User: The target is acylphosphatase from Leptospiraceae: MDSASPQISSLRIVVHGRVQGVGFRQFTAGKARQYRIRGQVRNMPDGTVECIALADEATMKRFLADLQKGPLFSRVDRVITEKIQATEVPDFRIVY
The starting nanobody is: QVQLQESGGGLVQAGGSLRLSCAASGTTSSILLMGWYRQAPGKERELVAGITRGGTTHYADSVKSRFTISRDNAKNTVYLQMNSLKPEDTAVYYCAALLDSDLDRVYWGQGTQVTVSS

Predicted structure:
Amino acid sequence: MDSASPQISSLRIVVHGRVQGVGFRQFTAGKARQYRIRGQVRNMPDGTVECIALADEATMKRFLADLQKGPLFSRVDRVITEKIQATEVPDFRIVY
Amino acid sequence: QVQLQESGGGLVQAGGSLRLSCAASGTTSSILLMGWYRQAPGKERELVAGITRGGTTHYADSVKSRFTISRDNAKNTVYLQMNSLKPEDTAVYYCAALLDSDLDRVYWGQGTQVTVSS
Repeated sequence: MDSASPQISSLRIVVHGRVQGVGFRQFTAGKARQYRIRGQVRNMPDGTVECIALADEATMKRFLADLQKGPLFSRVDRVITEKIQATEVPDFRIVY
Repeated sequence: QVQLQESGGGLVQAGGSLRLSCAASGTTSSILLMGWYRQAPGKERELVAGITRGGTTHYADSVKSRFTISRDNAKNTVYLQMNSLKPEDTAVYYCAALLDSDLDRVYWGQGTQVTVSS
């Protein structure tokens, strides 16, 4: 990315709390599609939800705020992010 | 347009049972989440139980083992079987739904009173 274009970041996002079994992956995918974010989301064996997201900084901030809120029955205790190098994909998908 | 209609509340003696129902109408969208909250006088509304479209359930600790949530996706209806009722279960019970088509809006019913006498 050069300085003349909006920069695309790739983040690994790990959501802690009561986040599995409450529709979190479907919520995340729906939000990602609204924002045209590419990436994936999956449940992790440790009870967290992992999301890989590719988006510009402004879009990423909005997305992270939505994940912190979560769907109706969730309780999000914290959201941990890490900058990564991710392979581009054409859309956003739920991985099982 | 989307309307949630609760039924099944009432007055019951401690140790008794009630079954709440909530039917959603006014939408062709699938419903990601349906469930029940309750609000006792002077307290904040709290989650009681929820169920995903796929049938995965969640319960508040205070009602676990005594309450069972289920749903009929074809009828867009959620049920709450409440057994071994205690006076502390007395509250207005509200149905809630989150649609796949509108993830920013929670739809709520008008509530149904459950009163458990000692």

Advisor: All structures and binding outcomes here are computed predictions, unconfirmed by measurement.

User: Binder Arg53 grazes target Gln26, and binder Thr56 rests on target Gly21. Is R53L with T56I enhancing, neutral or detrimental?

Advisor: Detrimental, by prediction, so the starting design remains the template. The mutant has no reliable pose, leaving the cause unclear.

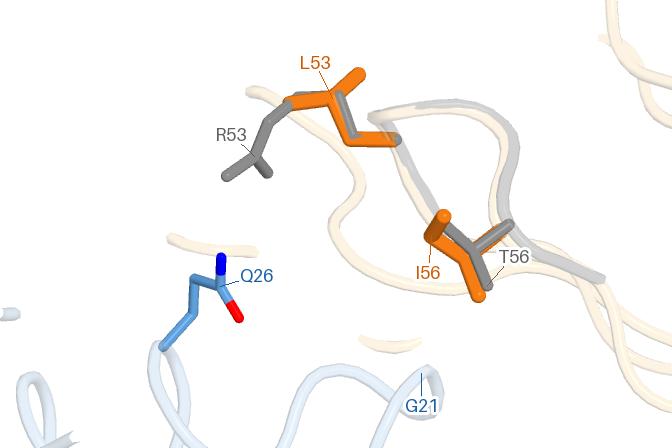
R53L and T56I are overlaid on the template pose near target Gly21 and Gln26, with old side chains gray, new ones orange and target residues blue. Dashes in these pictures mark polar contacts in a single prediction; the text follows the consensus of the predictions, so the two can differ.

User: Binder Leu33 contacts target Leu72 and Phe73, and binder Gly35 just reaches the latter. Before I order L33F with G35F, does the pair hurt binding?

Advisor: Yes, predicted binding suffers badly. No dependable pose emerges; two added rings may crowd target Phe73.

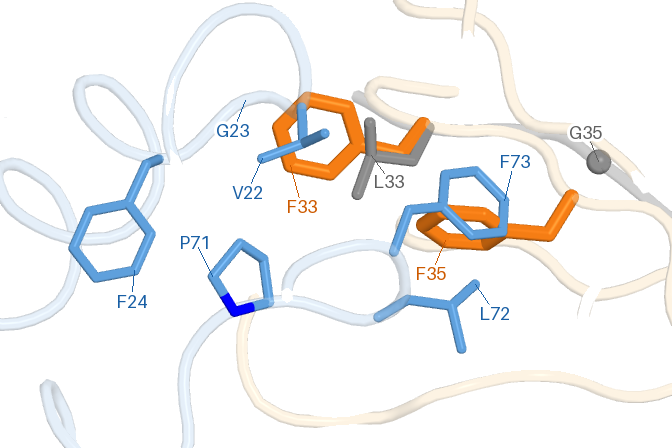
L33F and G35F are overlaid on the template pose near target Val22, Leu72 and Phe73.

User: Binder Gly50 and Ala97 skim target Phe73 and Leu72 respectively, while binder Thr52 meets target Val22. Does G50S, T52I and A97M together bind more poorly, as my colleague thinks?

Advisor: Yes, far more poorly in the prediction. The pose is uncertain, but all three changes add bulk where room may be scarce.

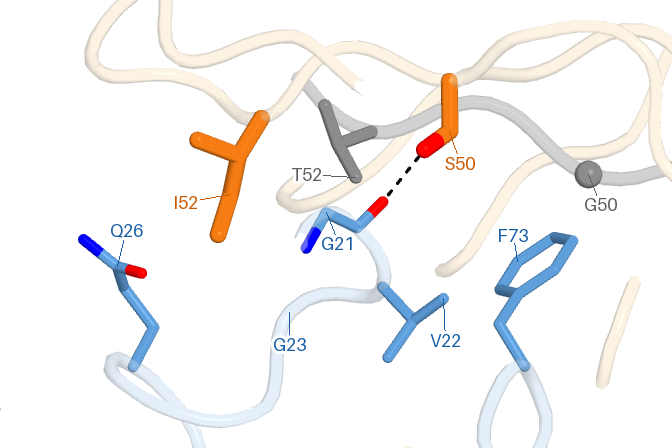
T52I and G50S are shown with target Val22, Gln26 and Phe73.

User: Binder Gly35 borders target Phe73, and binder Leu103 lies against target Phe27 and Gly30. How would you classify G35V with L103R?

Advisor: As predicted to reduce affinity. Without a trustworthy pose, crowding at 35 and a charge against the target's helix are both possible causes.

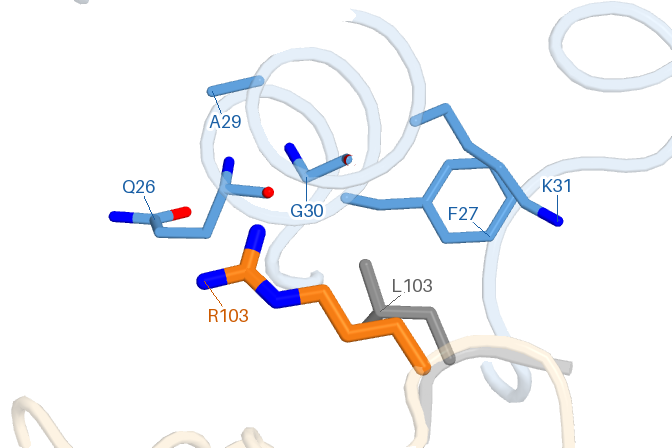
L103R is overlaid on the template pose near target Phe27, Gly30 and Lys31.

User: Binder Leu33 contacts target Leu72 and Phe73, binder Met34 grazes that phenylalanine, and binder His58 touches and hydrogen-bonds to target Arg18. What is the effect of L33I, M34I and H58T?

Advisor: Strongly enhancing, by prediction, and this becomes the template. Binder Ile33 now meets target Val22 and Phe73, and binder Thr58 also reaches that valine. Binder Ile34 stays marginal, while binder Leu103 gains target Lys31. The compact, branched side chains may fit around the valine well enough to outweigh the lost hydrogen bond, though no change is isolated.

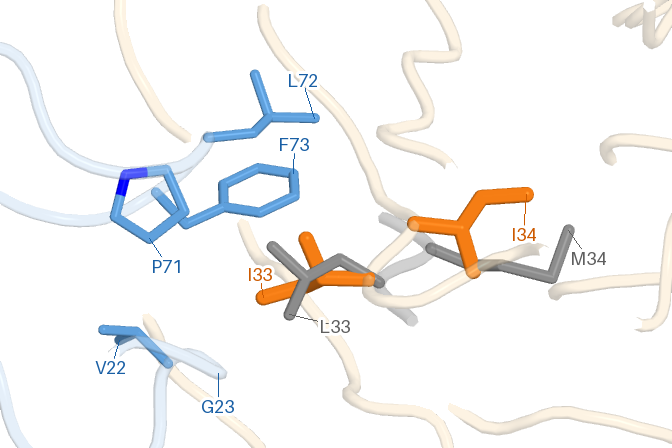
L33I and M34I are shown with target Val22, Leu72 and Phe73.

User: Binder Thr56 sits against target Gly21. Before I order T56S, does it hurt binding?

Advisor: No, it is predicted to help, and it joins the template. Serine keeps the same contact, so the contacts do not explain the gain. Shedding a methyl may ease the approach to the target's backbone.

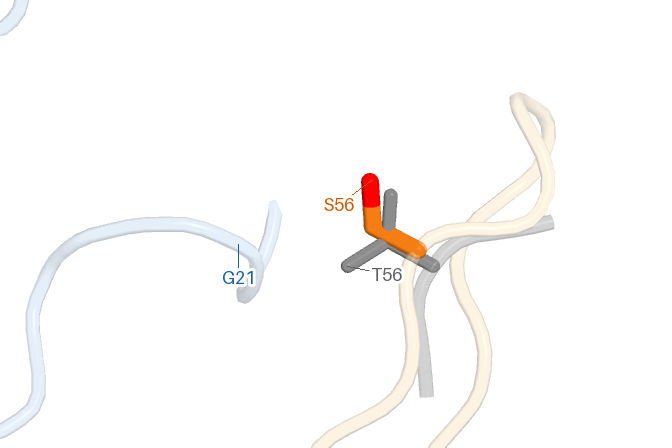
T56S is shown with target Gly21.

User: Binder Ala97 brushes target Leu72, and binder Leu98 leans on target Pro71 and Leu72. My colleague expects A97S with L98P to weaken binding. Do you agree?

Advisor: Yes, predicted binding is much weaker, with no settled pose. Proline may distort the base of CDR3 while removing leucine's nonpolar contact, though serine could contribute too.

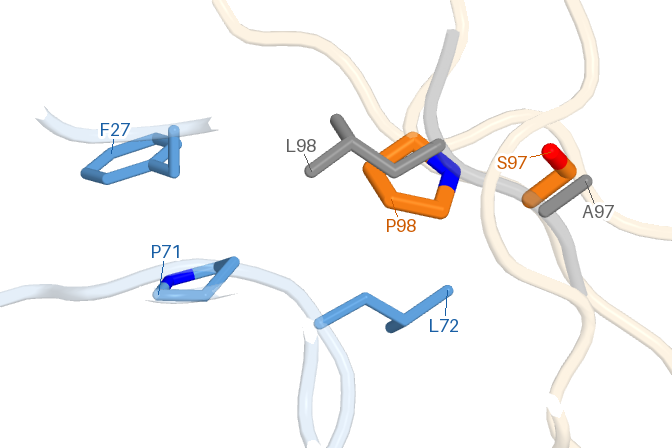
L98P and A97S are overlaid on the template pose near target Phe27, Pro71 and Leu72.

User: Binder Gly35 borders target Phe73, binder Thr52 meets target Val22, and binder Leu103 covers target Phe27, Gly30 and Lys31. Classify the mutant with G35R, T52L and L103V.

Advisor: Sharply affinity-reducing, as modelled. Its placement is unreliable; the larger residues may not fit, and valine may fall short of the helix.

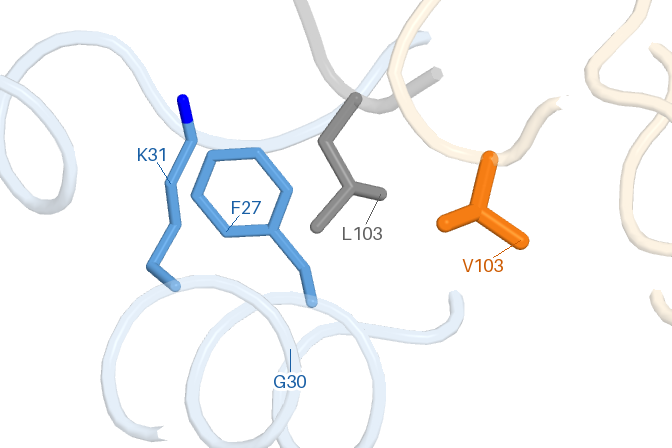
L103V is overlaid on the template pose near target Phe27, Gly30 and Lys31.

User: Binder Ser30 has no steady contact, binder Ile33 touches target Val22 and Phe73, and binder Thr58 shares that valine. Is S30G with I33L and T58H enhancing, neutral or detrimental?

Advisor: Very detrimental, by prediction. Binder Gly30 stays unengaged, Leu33 keeps isoleucine's partners, and His58 touches target Arg18 and Val22. However, binder Tyr37 loses a hydrogen bond to the backbone of target Phe73. Two of these changes restore starting residues, which suggests that Ile33, Thr58 or both matter to the binder's seating, although S30G clouds the comparison.

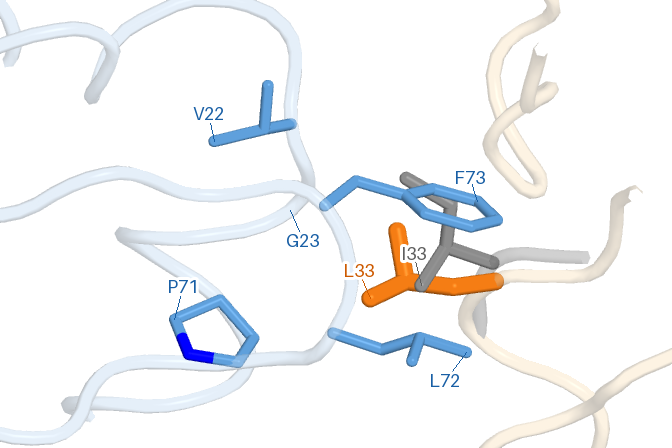
I33L is shown with target Val22, Leu72 and Phe73.

User: Binder Ile33 contacts target Val22 and Phe73, and binder Gly50 skims the latter. Would I33F with G50F hurt binding?

Advisor: Yes, the predicted loss is large. There is no convincing pose, and added rings beside target Phe73 may again be too bulky.

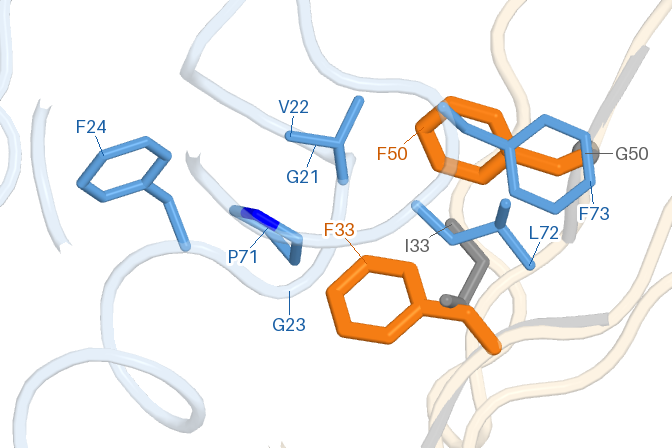
I33F and G50F are overlaid on the template pose near target Val22, Leu72 and Phe73.

User: Binder Asp100 lacks a steady partner, and binder Val106 touches target Leu72. Does D100L with V106S bind more poorly, as my colleague suspects?

Advisor: No, it is predicted to bind more strongly and becomes the template. Binder Leu100 reaches target Gln26, and binder Ser106 retains target Leu72. Binder Leu32, Leu47 and Trp108 gain target Gly23, Arg18 and Leu72 respectively, while binder Leu98 loses target Leu72. Leucine may supply packing that aspartate lacks, and the smaller serine may let the binder settle, but neither earns the credit alone.

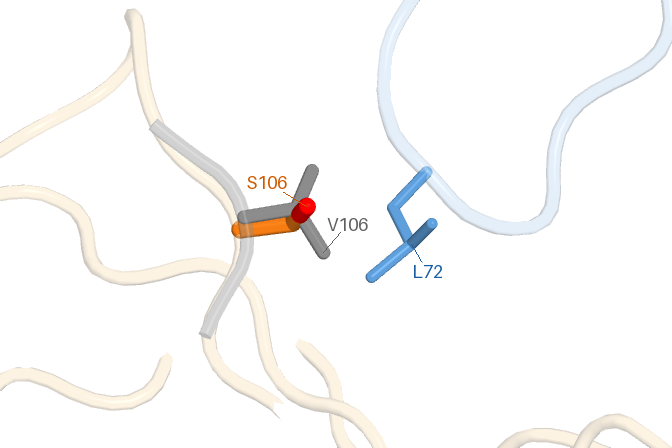
V106S is shown with target Leu72.

User: Binder Ile33 still lies against target Val22 and Phe73. How would you classify I33W?

Advisor: Strongly affinity-reducing in the prediction. No reliable pose results, probably because the indole is too large for the space between these two target loops.

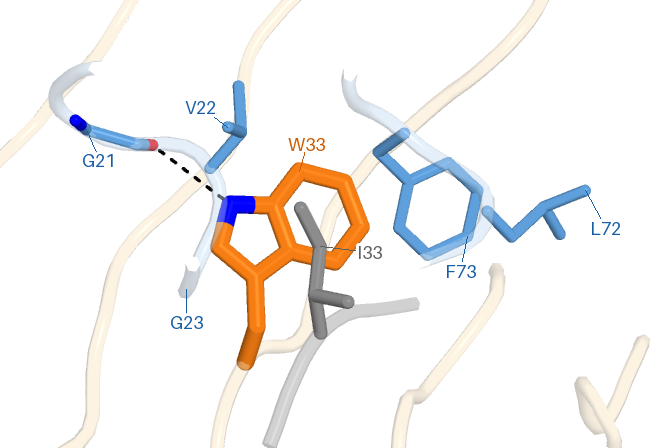
I33W is shown with target Val22, Leu72 and Phe73.

User: Is I33E, replacing the same isoleucine between target Val22 and Phe73, enhancing, neutral or detrimental?

Advisor: Detrimental, as computed. Glutamate leaves target Val22, touches target Pro71, Leu72 and Phe73, and hydrogen-bonds to the backbone of the last two. Binder Tyr37 shifts its hydrogen bond from target Phe73 to Leu72. Binder Leu32 and Leu47 lose their recent gains, while binder Thr58 and Leu98 pick up target Arg18 and Phe27 respectively. The new bonds probably cannot repay burying a charge among nonpolar residues.

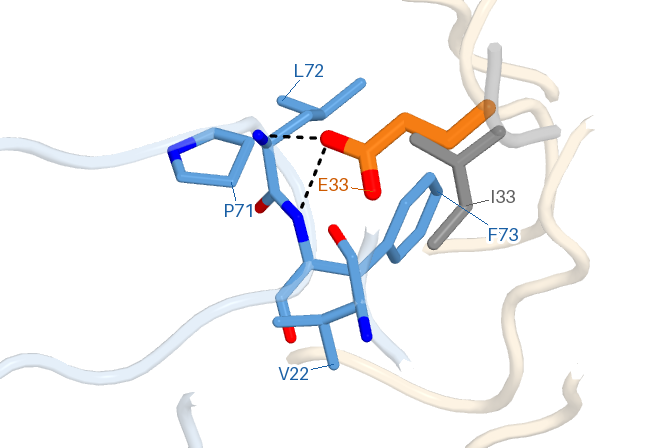
I33E is shown with target Val22, Pro71, Leu72 and Phe73.

User: Binder Leu32 contacts target Gly23 and Gln26, binder Thr58 meets target Val22, and binder Asp104 forms a salt bridge with target Lys31. Before I order L32N, T58S and D104R together, do they hurt binding?

Advisor: Yes, predicted binding suffers greatly, and the pose is unresolved. Arginine may repel the lysine, while the other changes remove nonpolar surface.

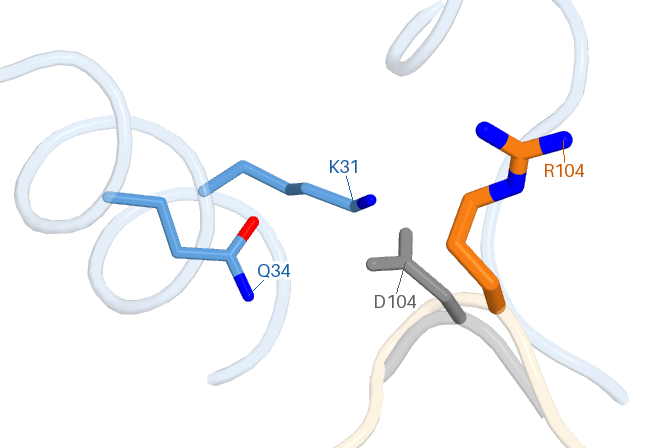
D104R is overlaid on the template pose near target Lys31 and Gln34.

User: D104Y alone replaces the binder aspartate paired with target Lys31. My colleague expects poorer binding. What is your opinion?

Advisor: The prediction agrees, by a wide margin. Tyrosine hydrogen-bonds to target Lys31, Tyr35 and Asp66 and rests against the lysine and aspartate. These added contacts apparently cannot replace the charge pair.

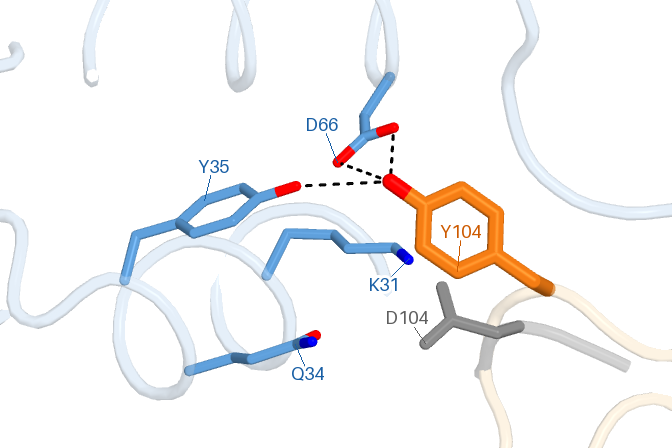
D104Y is shown with target Lys31, Tyr35 and Asp66.

User: Binder Ala96 lightly brushes target Leu72 and Phe73. Classify A96F.

Advisor: Heavily affinity-reducing, by prediction. With no credible pose, crowding by the ring is only a plausible explanation.

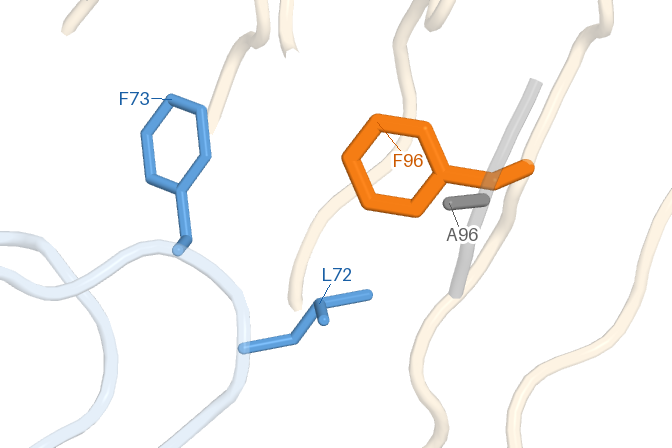
A96F is shown with target Leu72 and Phe73.

User: Which design is best overall, and what does this target want?

Advisor: The best carries L33I, M34I, T56S, H58T, D100L and V106S. It is predicted to bind far better than the start, with a confidently modelled interface.

Its sequence is: QVQLQESGGGLVQAGGSLRLSCAASGTTSSILIIGWYRQAPGKERELVAGITRGGSTTYADSVKSRFTISRDNAKNTVYLQMNSLKPEDTAVYYCAALLLSDLDRSYWGQGTQVTVSS

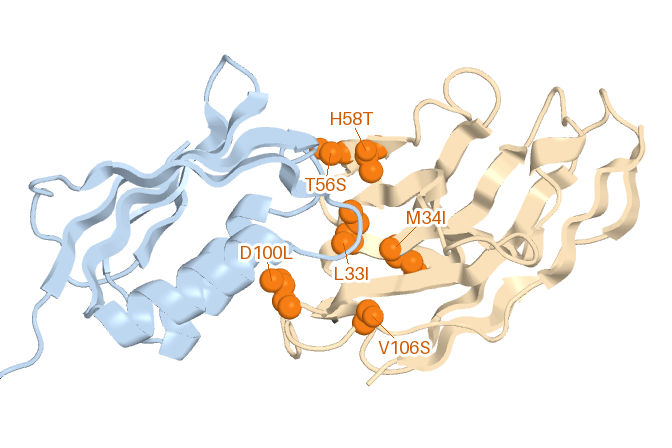
The final complex shows the target in pale blue and the binder in pale orange, with side chains that differ from the start as orange spheres.

The predictions favor a close, largely nonpolar fit around target Val22, Leu72 and Phe73. Compact, branched binder residues Ile33, Thr52 and Thr58 surround the valine, with a small Ser56 beside target Gly21. Binder Tyr37 hydrogen-bonds to the backbone of target Phe73, and binder Leu47, Leu98, Ser106 and Trp108 help cover that loop.

Along the target's helix, the favored design places binder leucines 32, 100 and 103, with the negative charge of binder Asp104 opposite target Lys31.

The predictions argue against aromatic or acidic residues at binder position 33 and against giving up the salt bridge. They also favor keeping binder position 96 small and, less certainly because those changes come in combinations, keeping glycine at 35 and 50 and avoiding proline at 98.